# Nanobody variants against a CMP-dCMP deaminase zinc-binding protein

The target is a CMP-dCMP deaminase zinc-binding protein.

Target sequence: MPIPPTVRRATDATEFDTAERCAILEVSNSVDDSAVSIARARVAAGVTTAWHRLHGTAERYLIISGEGIVEVGNDLRDTVTAGDVVWIPPDAAQRIINTGDDELLFYAICTPRFEPACYEALD

Starting nanobody, numbered sequentially along the chain: EVQLVESGGGLVQPGRSLTLSCAASGFTFSKYEMGWYRQAPGKQRELVAAIIGSSTNYADSVKGRFTISRDNAKNSIYLQMNSLRPEDTALYYCAARLYFDPQPLYWGQGTQVTVSS

Modelled complex:
């Protein structure tokens, strides 16, 4: 059944740490909105996240605060700061490095929505 | 049937070491983050160390002292615990979490670690 208009409140979700070395808060990801999912990622200063790829799902990192270096496949290694968007096509290897002194905070926006089956660890 | 079987717990003196083992069956490691969790009396269960592929993450309280590792040929993960302290006393669980689920899907029965004089 379609859901009515609603607010997906970040305070209703629980943040958790991952072996990928980021803390994830899944803000919106449901079968009723299968076109997109949105999670917040928080990366501590000096931390590099794990290499991974998402099969069949494109991802954007929308940088909220902090600074870093993003790596996508062998083709992209570039700096990011607040307001930047990283485009990551389906199946591309990806990771991000917090090069700043503060938290690196971004939203991971997946189209179609992230499903566990699409995830592949590369390390 | 998924099984997670821990071993290696025991009573040790502060400053000593222990190695915990967890033998897994019934699923592939490449789909699951494997982790060690612990629960001290009266406390909530907390993550100690997690591993996916060769990527690892640790609770701040154990960084530099504990090392998680895996052996794919034996379908096992390990926790090397060095420089043990009384506050490390807890029931230690092996668990498997599917990608970004907030909670592990599978848990072992736990193995007790007690650090005291």
């Amino acid at each position: 059944m379609p859901i009515p208009p609603t607010v997906r409140r970040a305070t209703d979700a629980t943040e958790f740490d991952t072996a990928e070395r980021c803390a994830i808060l899944e803000v919106s990801n449901s079968v009723d909105d299968s076109a997109v999912s949105i999670a917040r990622a928080r990366v501590a200063a000096g931390v590099t996240t794990a290499w991974h790829r998402l099969h069949g799902t494109a991802e954007r990192y929308l940088i909220i605060s902090g600074e870093g270096i993003v790596e996508v496949g062998n083709d992209l290694r570039d700096t990011v700061t607040a307001g930047d968007v990283v485009w990551i096509p389906p199946d591309a290897a990806q990771r991000i490095i917090n090069t700043g002194d503060d938290e690196l905070l971004f939203y991971a926006i997946c189209t179609p929505r992230f499903e566990p089956a699409c995830y592949e660890a590369l390390d | 049937e998924v099984q997670l079987v821990e071993s290696g717990g025991g009573l040790v003196q502060p400053g000593r070491s222990l190695t915990l083992s967890c033998a897994a069956s019934g699923f592939t490691f490449s789909k699951y983050e494997m982790g060690w969790y612990r629960q001290a009396p009266g406390k909530q269960r907390e993550l100690v160390a997690a591993i996916i592929g060769s990527s690892t993450n640790y609770a701040d309280s154990v960084k530099g002292r504990f090392t998680i590792s895996r052996d794919n040929a034996k379908n096992s993960i390990y926790l090397q615990m060095n420089s043990l302290r009384p506050e490390d006393t807890a029931l230690y669980y092996c668990a498997a979490r599917l990608y970004f689920d907030p909670q592990p899907l599978y848990w072992g029965q736990g193995t007790q670690v007690t650090v005291s004089s």

Every structure and outcome here comes from prediction, and no affinity is measured.

## CDR2 near target Arg21 and Asp123

The first mutant changes binder Ser55 to Ala. In the starting design, which serves as the parent, the serine hydrogen-bonds to target Arg21 and to the backbone of target Ala19. Computed binding stays about level, and the parent keeps Ser55. The alanine only grazes target Ala19, Arg21, Ala50 and Asp123. The lost hydrogen bonds seem to be worth little, perhaps because water can satisfy the same groups.

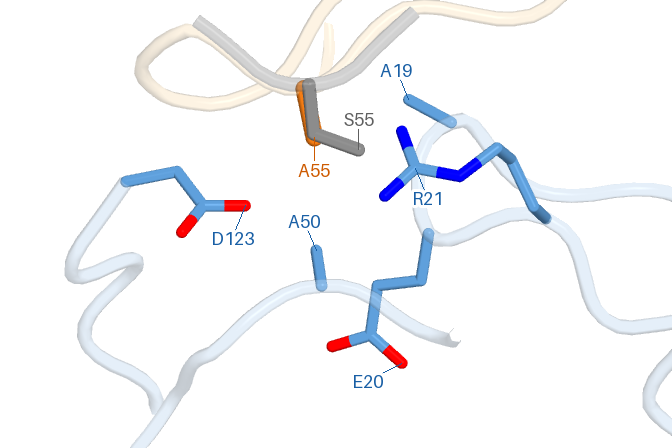
Binder Ser55 to Ala, with the old side chain in gray, the new one in orange, and target Ala19, Glu20, Arg21, Ala50 and Asp123 in blue. The close-ups each come from a single predicted structure, whose polar contacts are dashed; the discussion ignores those that don't recur across predictions.

Next door, binder Ser54 to Ala replaces a residue that rests against target Asp123 and hydrogen-bonds to its backbone. Computed binding hardly moves, so Ser54 stays. Alanine still lies against Asp123, which suggests that the hydroxyl adds little at this end of the target chain.

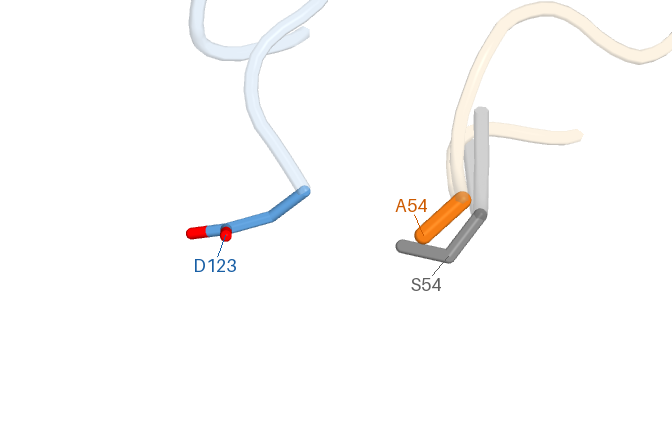
Binder Ser54 to Ala, beside target Asp123.

Binder Asn57 to Val alters a residue that hydrogen-bonds to the backbone of target Thr18 and sits against target Ala19 and Arg21. Computed binding goes down, and the change is dropped. The mutant cannot be placed on the target with confidence, so there are no new contacts to read. A branched, nonpolar side chain may be a poor partner for the polar backbone that the amide meets.

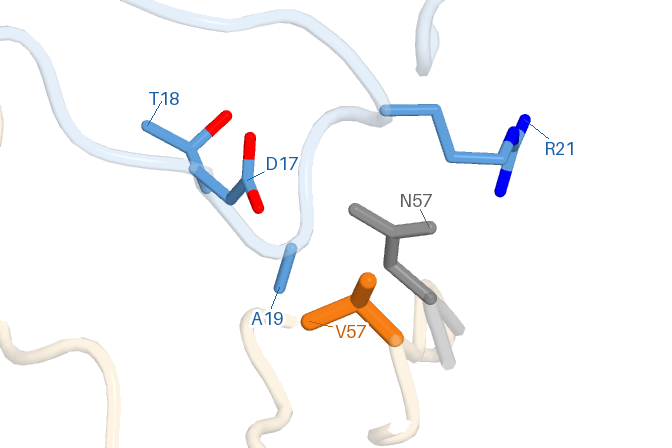
Binder Asn57 to Val, with target Asp17, Thr18, Ala19 and Arg21.

## The loops over target Phe16, Phe114 and Tyr119

In CDR3, binder Asp101 to Thr removes a negative charge from a position that only brushes target Phe16. Computed binding is essentially unchanged, and the parent stands. Threonine makes glancing contact with target Phe16 and Pro116, so neither side chain appears to do much direct work at the interface.

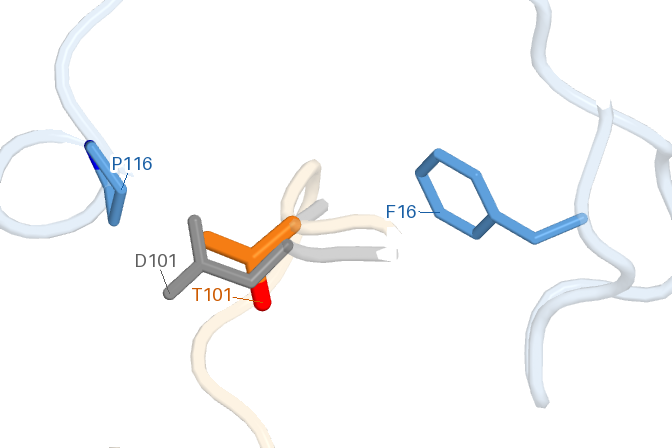
Binder Asp101 to Thr, near target Phe16 and Pro116.

Binder Ile52 to Phe puts an aromatic ring in CDR2, where isoleucine nestles against target Ala19, Tyr119 and Ala121. Computed binding holds roughly steady, and Ile52 is retained. Of those partners, phenylalanine keeps only Tyr119. Elsewhere, binder Pro102 gains contact with target Thr14, while binder Tyr99 loses contact with target Tyr119. The larger ring seems to redistribute the packing without a net benefit.

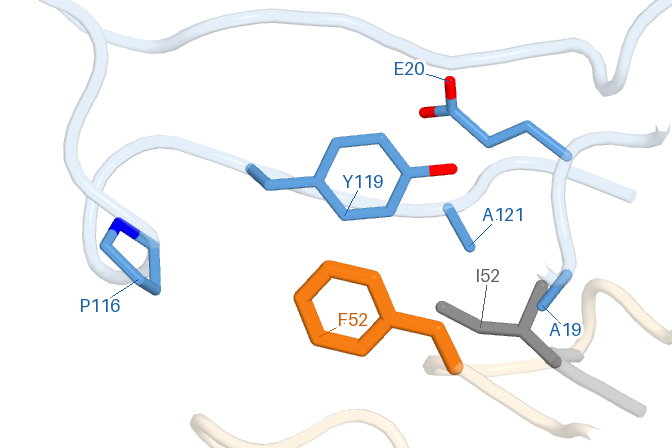
Binder Ile52 to Phe, among target Ala19, Glu20, Pro116, Tyr119 and Ala121.

Binder Phe100 to His changes a CDR3 ring that lies on target Ile24 and Phe114. Computed binding goes up, and this mutant becomes the parent. Histidine keeps both contacts and adds a hydrogen bond to target Glu26. The likely advantage is that imidazole is both flat and polar: it can cover a hydrophobic patch while offering an NH to a nearby carboxylate, which a phenyl ring cannot do.

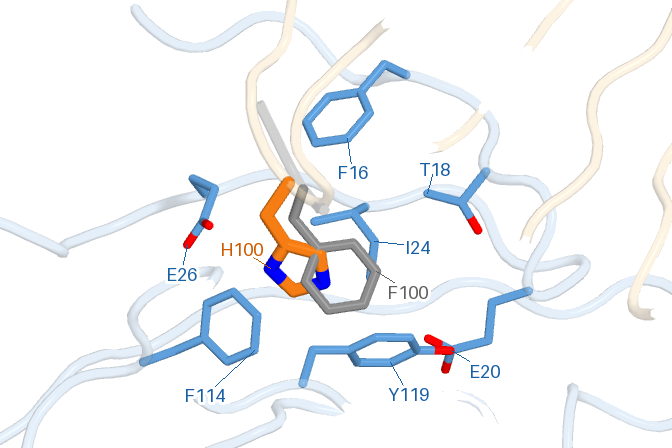
Binder Phe100 to His, with surrounding target residues including Glu20, Ile24, Glu26 and Phe114.

On the His100 parent, binder Pro102 to Arg replaces a CDR3 residue that leans on target Phe16. Computed binding goes down, so proline stays. Arginine still meets Phe16 and also touches and hydrogen-bonds to target Thr14, while binder Tyr99 gains a hydrogen bond to target Thr18. These added contacts do not explain the decline. One possibility is that proline, whose ring restricts the backbone, holds the loop in a useful shape.

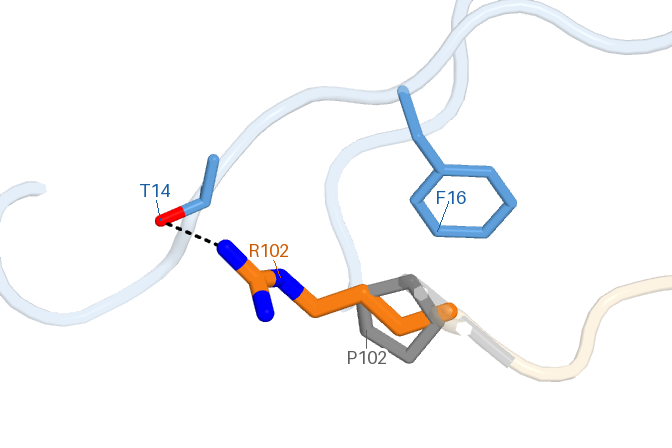
Binder Pro102 to Arg, beside target Thr14 and Phe16.

Binder Pro102 to Ile puts a branched hydrocarbon where the proline ring meets target Phe16. Computed binding goes down here too, and the parent is kept. Isoleucine lies against both target Thr14 and Phe16. Since a nonpolar replacement also falls short, the loss of proline's shape is a more plausible cause than charge alone.

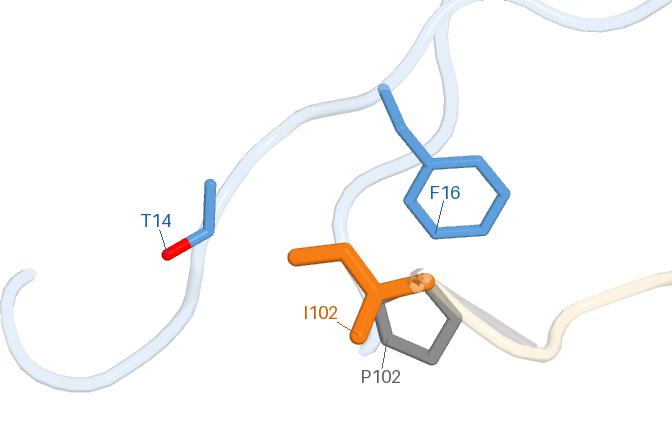
Binder Pro102 to Ile, with target Thr14 and Phe16.

Binder Pro102 to Leu offers target Phe16, the proline's partner, a side chain that branches farther from the backbone. Computed binding goes down sharply, and the change is discarded. No reliable bound arrangement emerges. The result fits a need for proline's constraint, although it leaves unclear why leucine costs more than isoleucine.

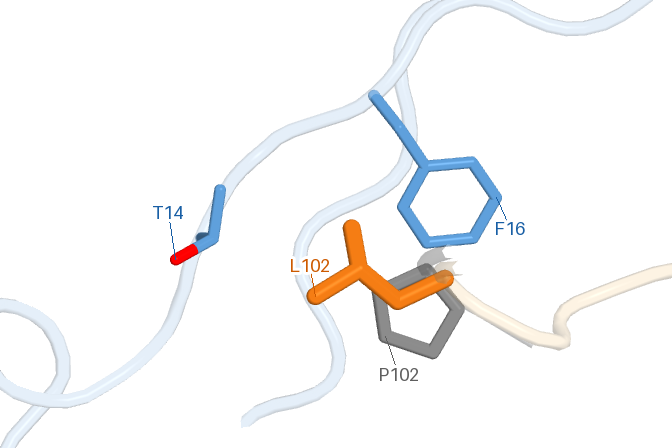
Binder Pro102 to Leu, near target Thr14 and Phe16.

Binder Ile52 to Phe is now made on the His100 parent, where the isoleucine contacts target Ala19 and Tyr119. This time computed binding goes down, and Ile52 stays. Phenylalanine again keeps only Tyr119, and binder Ser55 loses its hydrogen bonds to target Arg21 and the Ala19 backbone. Removing those bonds costs little in the starting design, so their loss may be a sign that the ring displaces CDR2 more broadly. A change that is neutral in one parent need not be neutral in another.

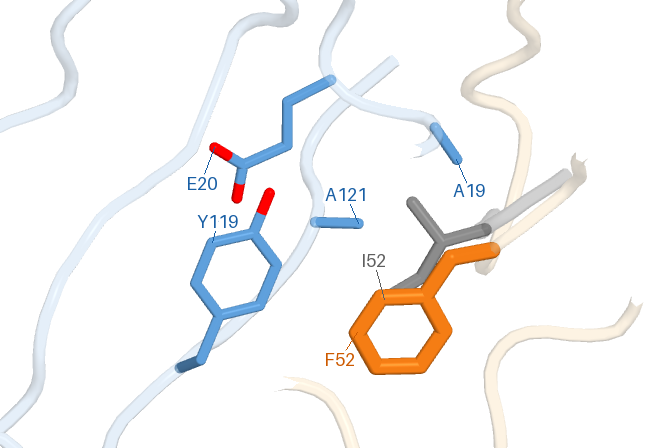
Binder Ile52 to Phe, with target Ala19, Glu20, Tyr119 and Ala121.

Binder Pro102 to Phe exchanges the proline resting on target Phe16 for an aromatic residue. Computed binding goes down by a wide margin, leaving the parent in place. The prediction gives no trustworthy pose, and so no evidence that the two rings stack. Charged, aliphatic and aromatic replacements all do worse, which points to proline's compactness or rigidity as the useful property.

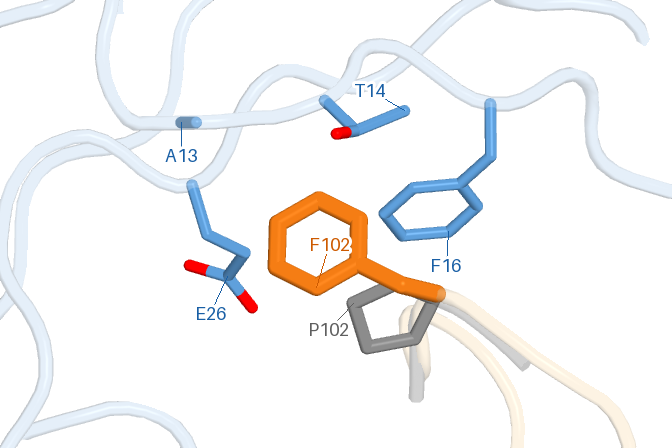
Binder Pro102 to Phe, laid onto the parent's pose beside target Ala13, Thr14, Phe16 and Glu26.

## CDR2 around target Ala19, Arg21 and Asp123

Binder Ser54 to Arg brings a positive charge near target Asp123. In the current parent, the serine hydrogen-bonds to that residue's backbone through both its side chain and its own backbone. Computed binding is about the same, and the change is not carried forward. Arginine rests against Asp123 without those bonds, and no salt bridge appears. Together with the alanine result, this suggests a tolerant position.

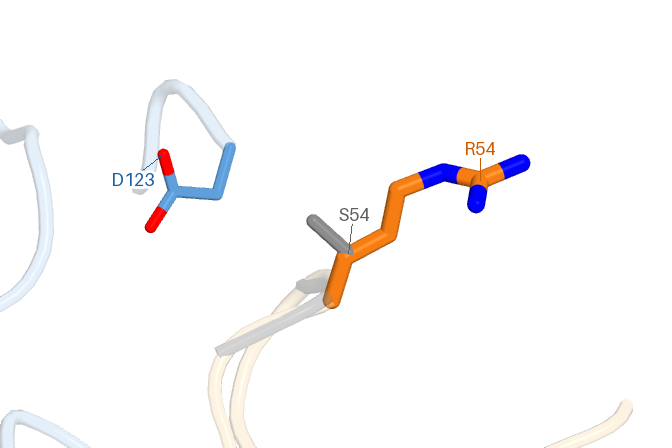
Binder Ser54 to Arg, next to target Asp123.

Binder Ala50 to Leu enlarges a CDR2 side chain whose methyl group sits against target Ala19. Computed binding goes down steeply, so the binder keeps its alanine. The mutant has no dependable placement on the target. Crowding is the likely cause, since a spot where two alanines meet may have no room for leucine.

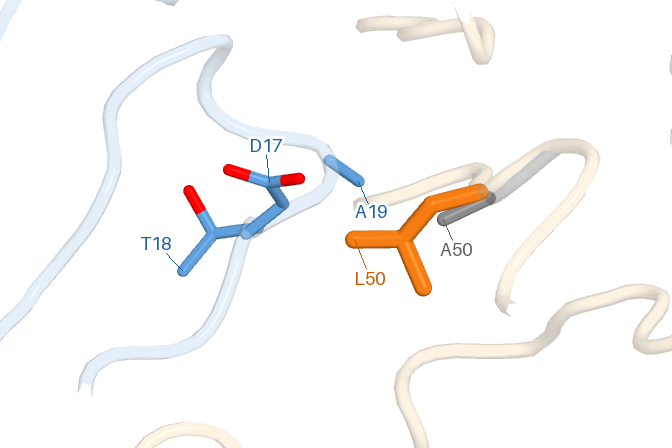
Binder Ala50 to Leu, laid onto the parent's pose with target Asp17, Thr18 and Ala19.

Binder Thr56 to Arg changes a residue that uses its backbone to hydrogen-bond to target Arg21. Computed binding shows no real shift, and Thr56 remains. Arginine makes the same bond. Because the main chain supplies this contact, the identity of the side chain probably matters little.

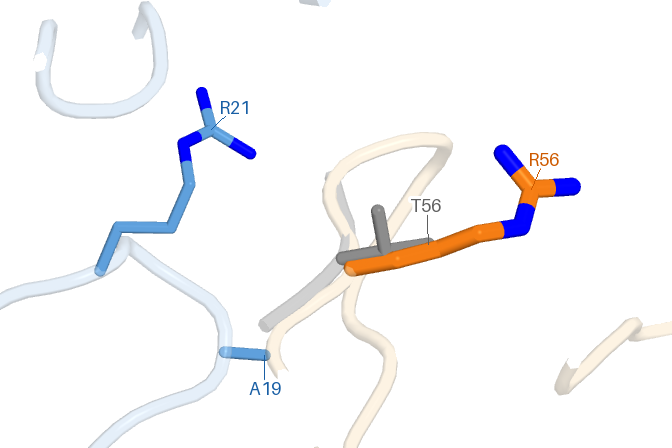
Binder Thr56 to Arg, near target Ala19 and Arg21.

Binder Asn57 to Asp puts a carboxylate in place of the amide that bonds to the target Thr18 backbone and lies against target Ala19 and Arg21. Computed binding comes out roughly even, and the parent keeps Asn57. The nanobody, however, is modelled in a different pose, where Asp57 has no consistent contact with the target. The level result therefore does not show that aspartate can do asparagine's job.

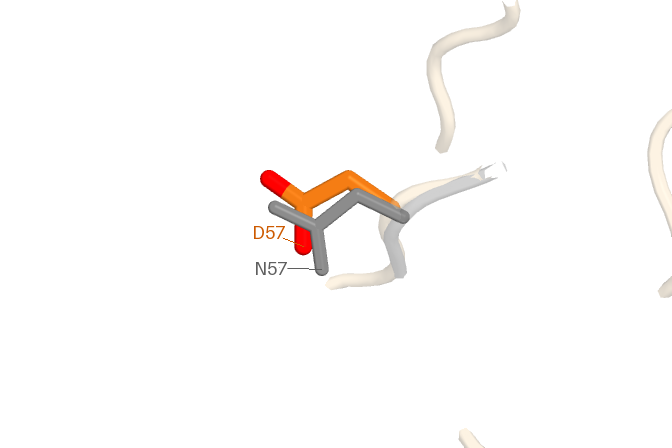
Binder Asn57 to Asp, with the parent laid onto the mutant's pose and no target residue close enough to draw.

## CDR3 near target Pro116 and Glu20

Binder Asp101 to Gln places a longer, neutral side chain where aspartate lightly touches target Phe16. Computed binding goes up, and the new parent carries both His100 and Gln101. Glutamine only skims target Phe16 and Pro116, just as threonine does, so the contacts do not account for the gain. Losing a negative charge near an acidic target surface could help, but threonine also removes it, with no benefit in the starting design. Something particular to glutamine, or to the His100 background, may be involved.

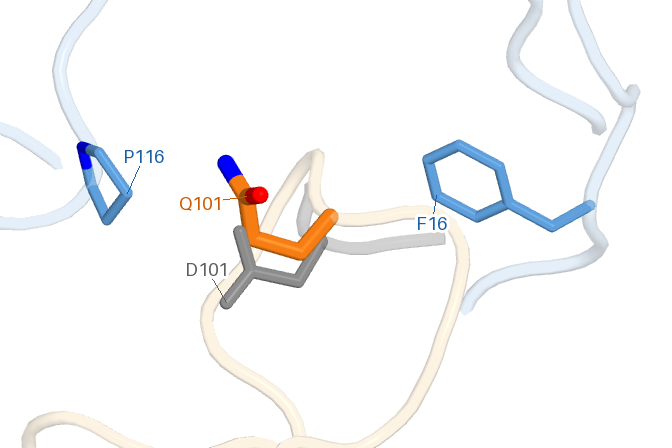
Binder Asp101 to Gln, with target Phe16 and Pro116.

Binder Tyr99 to Val shrinks a CDR3 residue that, in this parent, contacts target Thr18, Glu20, Phe114 and Tyr119 and hydrogen-bonds to Glu20. Computed binding goes up substantially, and the change is kept. Valine retains only the contacts with Phe114 and Tyr119. A compact hydrophobic group may fit these aromatic rings better than the bulky tyrosine does. It may also free target Glu20, which in this mutant hydrogen-bonds to binder His100.

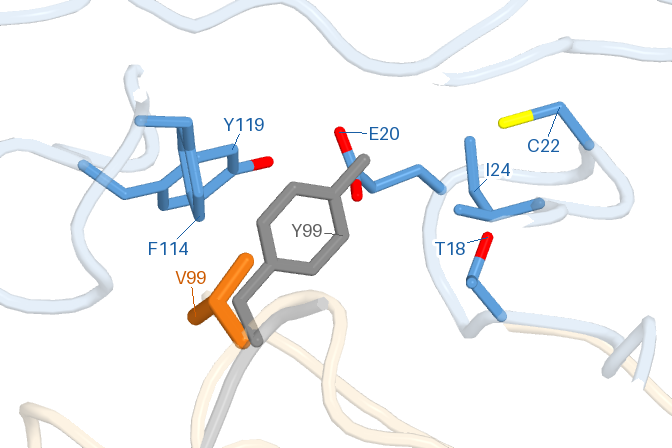
Binder Tyr99 to Val, among target Thr18, Glu20, Cys22, Ile24, Phe114 and Tyr119.

## The whole interface

The best design of the series combines Tyr99 to Val, Phe100 to His and Asp101 to Gln, all in the binder's CDR3. Its computed binding is far above that of the starting design, and its interface is predicted with confidence.

Final sequence: EVQLVESGGGLVQPGRSLTLSCAASGFTFSKYEMGWYRQAPGKQRELVAAIIGSSTNYADSVKGRFTISRDNAKNSIYLQMNSLRPEDTALYYCAARLVHQPQPLYWGQGTQVTVSS

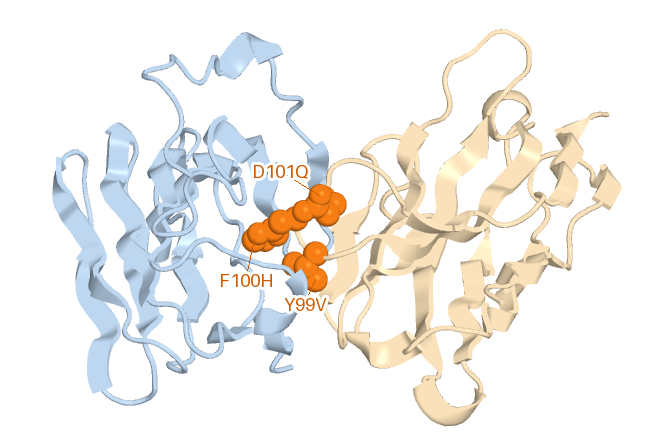
The whole final complex, with the target in pale blue, the binder in pale orange, and the changed side chains Val99, His100 and Gln101 as orange spheres.

In CDR3, the predictions favor modestly sized side chains over the target's aromatic surface. Binder Val99 meets target Phe114 and Tyr119, while binder His100 covers Phe114 and reaches a target glutamate, Glu26 when first introduced and Glu20 in the final model. Glutamine is favored at binder position 101 for reasons that remain unclear, and proline at 102, against target Phe16, outranks every replacement tried. Binder Arg97 contacts target Phe16 and the Asp17 backbone, and binder Leu98 contacts target Pro116, though neither is varied here.

Around target Ala19, the predictions favor a close fit and hydrogen bonds to the target backbone. In the binder, that means a small alanine at 50, an aliphatic isoleucine at 52, and the amide of Asn57 bonded to target Thr18. Binder Glu33 bonds to the Ala19 backbone and framework Leu47 touches target Asp17, both untested. Binder positions 54, 55 and 56 accept the changes tried without gaining from them.

The changes to avoid, by these predictions, are extra bulk at binder positions 50 and 52, valine at 57, and the loss of Pro102. Added contacts alone are a poor guide on this target, where computed binding appears to depend more on side chains that fit the available space and preserve the shape of the loops.